Substitutions in a minibinder against a Carnobacterium DUF1697 protein

The target is a DUF1697 domain-containing protein from Carnobacterium.

Target sequence: MESYVVLLRGINVGKNHLLAMSDLKKLLESLNFTQVTTYIRSGNVVMVGKKMDTVALAQEIQLKLSQLAGFLIPIVIYTGSEFKEIVEKNLSIASRLRDDQQLILAYQQEEIVDIEALTLSNDVESGWIVKKAVCMQITGPQLESKLLKDYQKLFKQNDWTLRNWNTSLKLVELIKALDTR

Starting binder sequence: EDDDELFAIFLIELMREELAQERAENGDDEDDDADEEDNEAILEAAKGFDPKLYIYVAKILSQ

All structures and binding effects described here come from computation rather than measurement.

1. What do p.Leu11Ile, p.Glu13His and p.Leu14Lys do to the starting binder? The modelled interface deteriorates sharply, leaving no reliable pose. All three lie in the binder's first helix, where Leu11 rested on target Gln142 and Leu143, Glu13 hydrogen-bonded to the target's Gly10 backbone, and Leu14 nestled among target Ile104, Leu162 and their neighbours. Burying lysine's charge there may be costly.

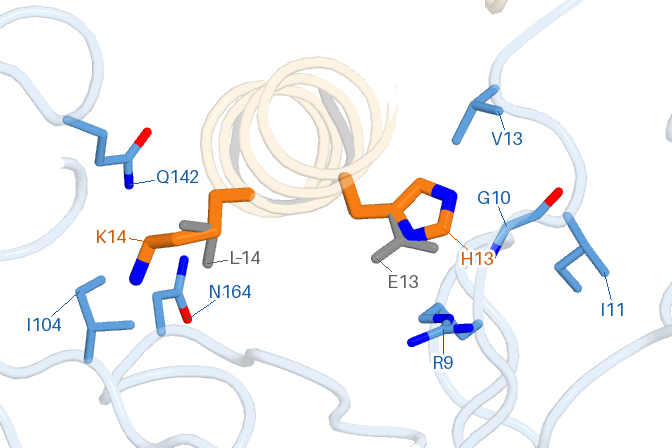
Binder p.Leu14Lys and p.Glu13His, overlaid on the earlier pose, with old side chains gray, new ones orange and target residues, including Gly10 and Ile104, blue. Here and below, any dashes link polar atoms that lie close in one sampled model; a bond that most other predictions lack is treated as absent in the text.

2. How does the binder fare with p.Glu13Phe, p.Leu14Phe and p.Gln21Glu? The modelled interaction gets much weaker, and its placement is uncertain. Two bulky rings may crowd the first helix's binding face, while glutamate cannot donate hydrogen bonds as Gln21 could among its target partners Tyr39, Asn164 and Thr167.

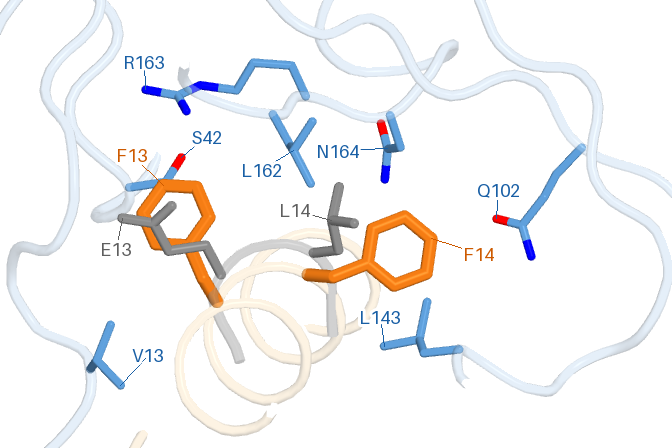
Binder p.Leu14Phe and p.Glu13Phe with target Val13, Leu162 and Arg163.

3. What follows from p.Met15Phe and p.Arg16Gly? The pair is predicted to be deleterious. Phe15 only grazes target Leu143, which methionine lay against. Gly16 gives up arginine's hydrogen bonds to the target backbone at Asn12 and Val13, and may also loosen the first helix.

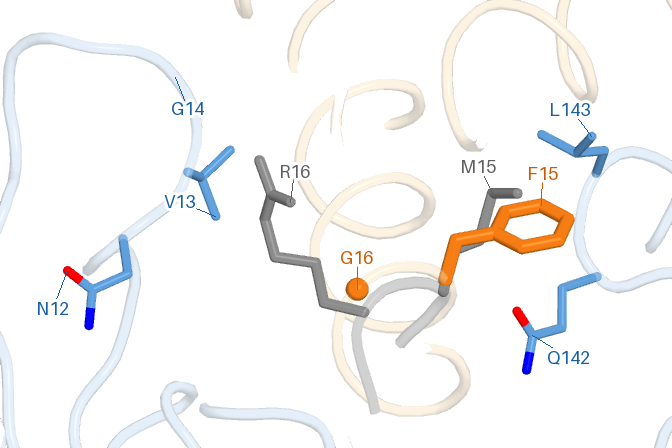
Binder p.Arg16Gly and p.Met15Phe with target Asn12, Val13 and Leu143.

4. What about p.Arg16Gln, p.Ala20Leu and p.Ala46Glu? The modelled interface deteriorates. Gln16 keeps the bond to target Asn12 but loses Val13. Leu20 extends from target Ile40 to Arg41, and Glu46, in the second helix, settles against target Leu143. The added contacts may not compensate for the lost arginine.

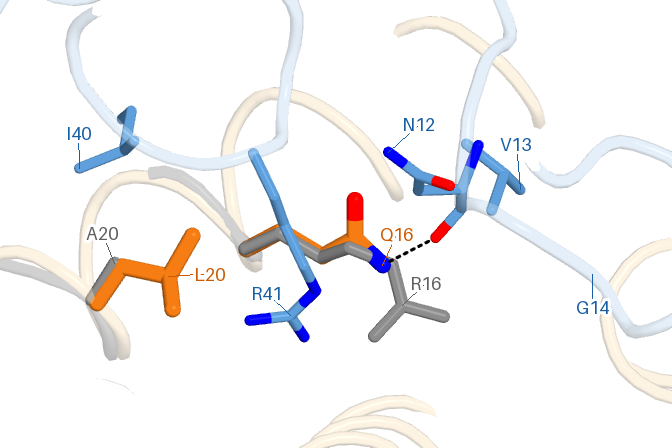
Binder p.Arg16Gln and p.Ala20Leu with target Asn12, Val13, Ile40 and Arg41.

5. How do p.Phe7Thr, p.Phe49Leu and p.Gln63Asn affect binding? The modelled interaction gets weaker. Thr7 trades phenylalanine's packing on target Leu148, Lys149 and Gln152 for a hydrogen bond to Gln152, and Leu49 loses hold of target Leu143 and Glu144. Terminal Asn63 preserves the backbone bonds to target Lys15 and Asn16, so the missing rings are likelier causes.

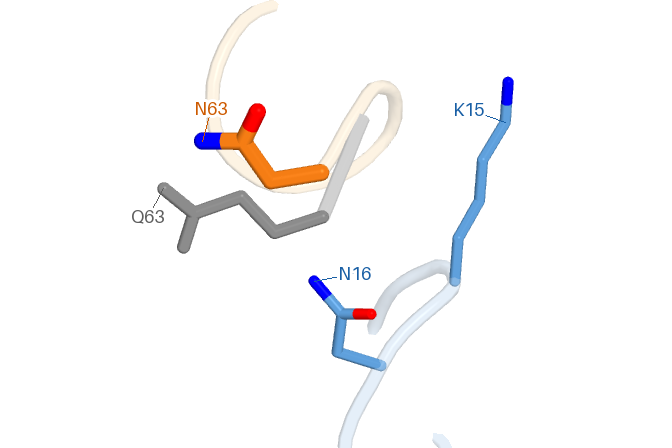
Binder p.Gln63Asn with target Lys15 and Asn16.

6. What comes of p.Glu18Asp and p.Ala46Val? The modelled interface improves, and this variant becomes the parent sequence for further substitutions. Glu18 only brushed target Gln142 and Asn164, whereas the shorter aspartate hydrogen-bonds to both. Val46 loses alanine's faint touch on target Leu143. The new bonds may help, but neither substitution is tested alone.

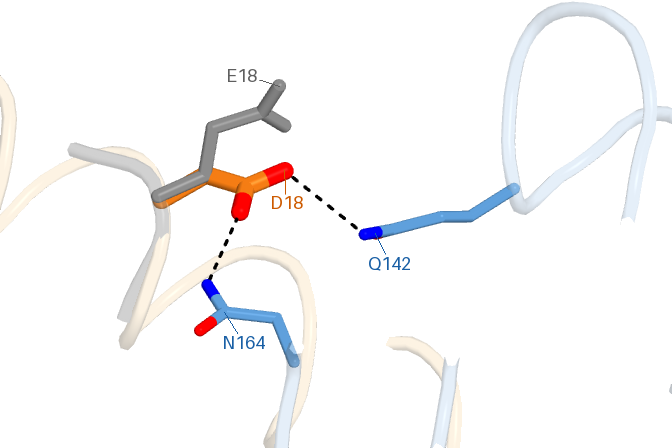
Binder p.Glu18Asp with target Gln142 and Asn164.

7. What happens with p.Leu6Glu, p.Glu17Tyr and p.Ser62Asp? They are predicted to be strongly deleterious, and no dependable pose emerges. Leu6 lay against target Gln152 and Lys156, while Ser62 hardly reached target Lys15. Glu17 formed a salt bridge with target Arg163 and bonded to the Asn164 backbone, in a polar site that tyrosine may overfill.

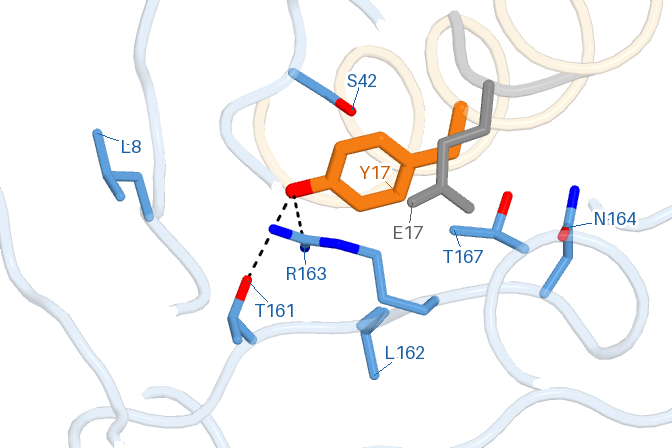
Binder p.Glu17Tyr with target Arg163, Asn164 and Thr167.

8. What is the effect of p.Asn39Arg and p.Leu61Asn? The pair is predicted to be neutral, so the parent sequence stays. Arg39, in the second helix, swaps a bond to the target's Val13 backbone for packing along that loop. Asn61, in the third, swaps packing on Val13 for a backbone bond to target Lys15. These exchanges may offset each other.

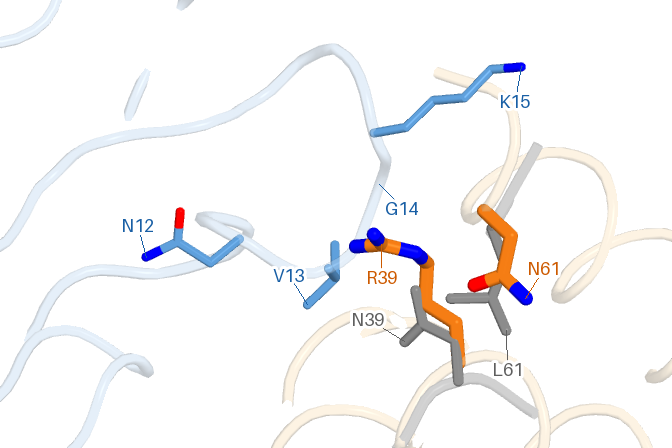
Binder p.Asn39Arg and p.Leu61Asn with target Val13, Gly14 and Lys15.

9. Do p.Asp2Tyr and p.Leu14Ile alter the picture? The modelled interaction is about as strong as before. Near the binder's tip, Tyr2 leans on target Lys149, where aspartate merely skimmed Lys156. Ile14 loses target Arg163 but retains Ile104, Gln142 and Leu162, suggesting that this pocket accepts another aliphatic side chain of leucine's size.

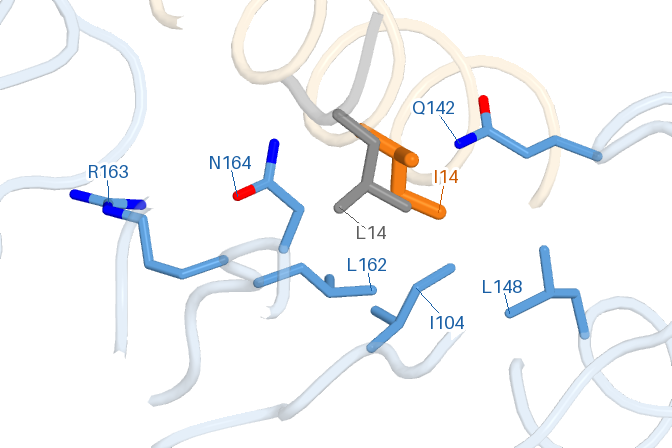
Binder p.Leu14Ile with target Ile104, Gln142 and Leu162.

10. How do p.Asp3Thr, p.Leu14Phe and p.Gln63Lys turn out? The modelled interface deteriorates greatly. Thr3 loses aspartate's salt bridge to target Lys156, and Lys63 loses the backbone bond to target Lys15. Phe14 still reaches target Ile104 and Leu162, but both variants carrying it fare badly. This hints at a size limit, though other substitutions accompany it each time.

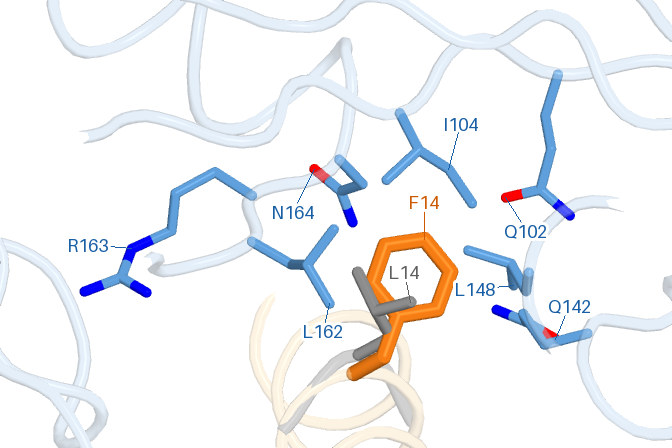
Binder p.Leu14Phe with target Ile104, Leu162 and Asn164.

11. What results from p.Asp2Leu and p.Asp18Gly? The predicted effect is neutral. Leu2 finds no lasting partner, and Gly18 forfeits the hydrogen bonds to target Gln142 and Asn164. Those bonds therefore seem dispensable, which casts doubt on them as the explanation for variant 6.

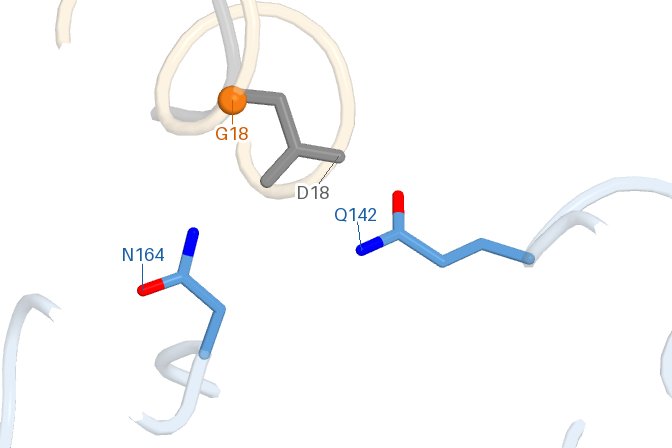
Binder p.Asp18Gly with target Gln142 and Asn164.

12. Where do p.Phe49Met and p.Ile60His lead? The modelled interaction gets weaker. Met49 covers target Leu143 and Glu144 as phenylalanine did, and His60, like isoleucine, scarcely meets target Gly14. Binder Asn39 loses its bond to the target's Val13 backbone, but the contacts offer no clear explanation.

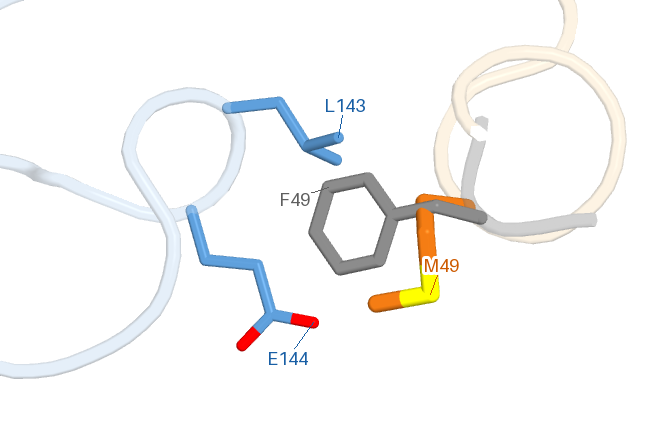
Binder p.Phe49Met with target Leu143 and Glu144.

13. What do p.Leu11Met, p.Met15Gln and p.Phe49His bring? The modelled interface holds roughly steady. Met11 keeps target Leu143 and exchanges Gln142 for Leu148, while Gln15 hydrogen-bonds to Gln142. His49 retains a flat ring against target Leu143 and bonds to Glu144. The extra polar contacts bring no evident net gain, and the parent sequence stands.

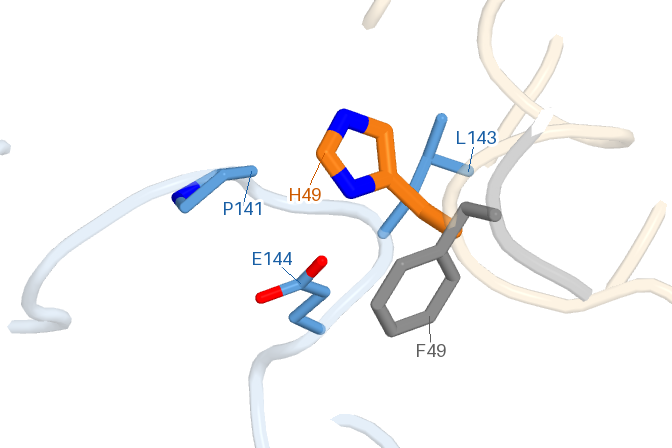
Binder p.Phe49His with target Pro141, Leu143 and Glu144.

14. How does the binder respond to p.Asp3Glu and p.Glu17Gln? The pair is predicted to be beneficial and enters the parent sequence. Glu3 rests on target Gln152 and Lys153 without the Lys156 salt bridge. Gln17 surrenders the salt bridge to target Arg163 but hydrogen-bonds to Thr167 and the backbone of both Leu162 and Asn164. An amide both donates and accepts hydrogen bonds, which plausibly suits this exposed strand.

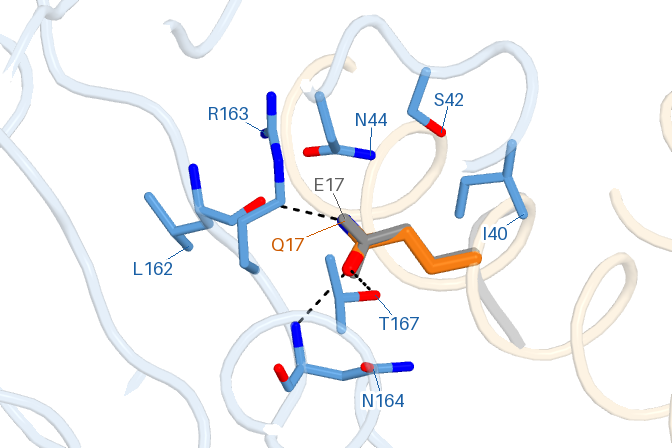
Binder p.Glu17Gln with target Leu162, Arg163, Asn164 and Thr167.

15. What changes with p.Glu3Leu, p.Phe10His and p.Leu61Met? The modelled interaction gets stronger, and all three are carried forward. Leu3 adds target Lys156 to its packing partners, and binder Asp2 forms a salt bridge with that lysine. His10 stays against target Phe155 and Leu162 while adding hydrogen bonds to Gln152 and the Trp160 backbone, so a polar ring may suit this partly polar site. Met61 sits more loosely on target Val13 than leucine did. Their individual contributions remain unresolved.

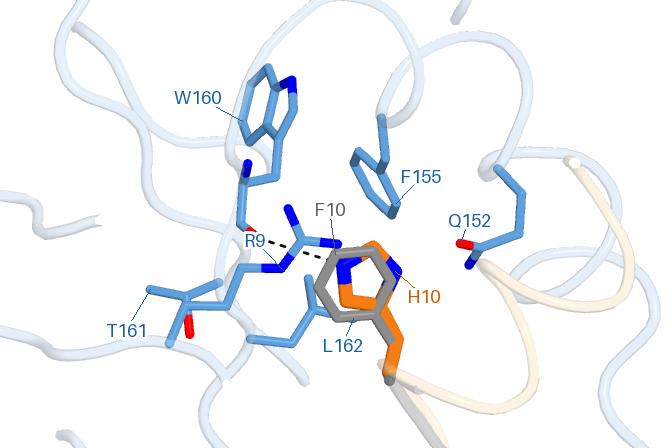
Binder p.Phe10His with target Gln152, Phe155, Trp160 and Leu162.

16. What is the outcome of p.Ala20Thr and p.Phe49His? They are predicted to be neutral and are not retained. Thr20 meets target Ile40 as alanine did, and His49 takes over phenylalanine's contacts with target Leu143 and Glu144. Histidine again appears an adequate stand-in here.

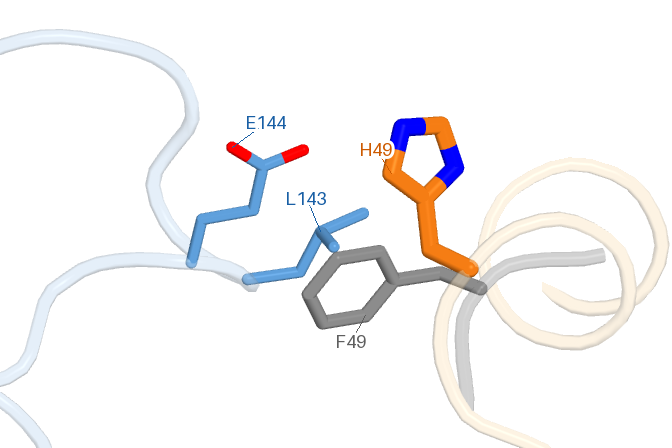
Binder p.Phe49His with target Leu143 and Glu144.

The best design overall is variant 15, which carries p.Asp3Leu, p.Phe10His, p.Glu17Gln, p.Glu18Asp, p.Ala46Val and p.Leu61Met relative to the start. Its modelled interface is greatly improved and confidently placed.

Final binder sequence: EDLDELFAIHLIELMRQDLAQERAENGDDEDDDADEEDNEAILEAVKGFDPKLYIYVAKIMSQ

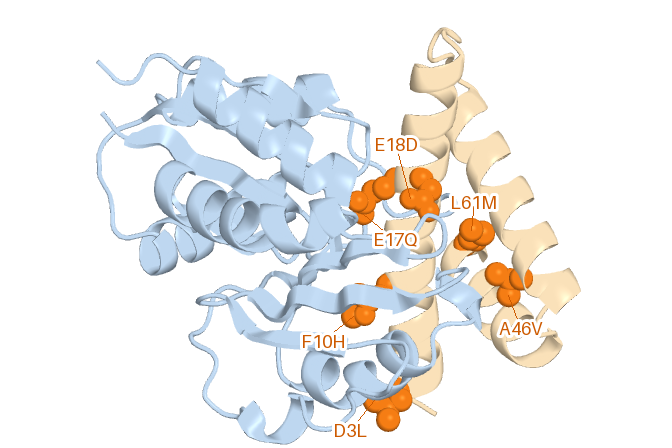
The whole final complex, with the target pale blue, the binder pale orange and side chains that differ from the start as orange spheres.

The predictions favor a binder whose first helix carries most of the interface, though these preferences are inferred from combined substitutions. Binder Leu3, Leu6 and Phe7 supply nonpolar packing around target Gln152. Position 10 suits a ring that can hydrogen-bond, and position 14 suits leucine or isoleucine against target Ile104 and Leu162. Binder Arg16 holds the target's Asn12 and Val13 loop, while the amides of Gln17 and Gln21 bond around target Asn164 and Thr167. Outside that helix, phenylalanine or histidine at position 49 covers target Leu143. Binder positions 2 and 18 appear forgiving.

The predictions argue against lysine or phenylalanine at binder position 14, aromatic rings at 13 or 17, shortening Arg16, and removing the rings at 7 and 49.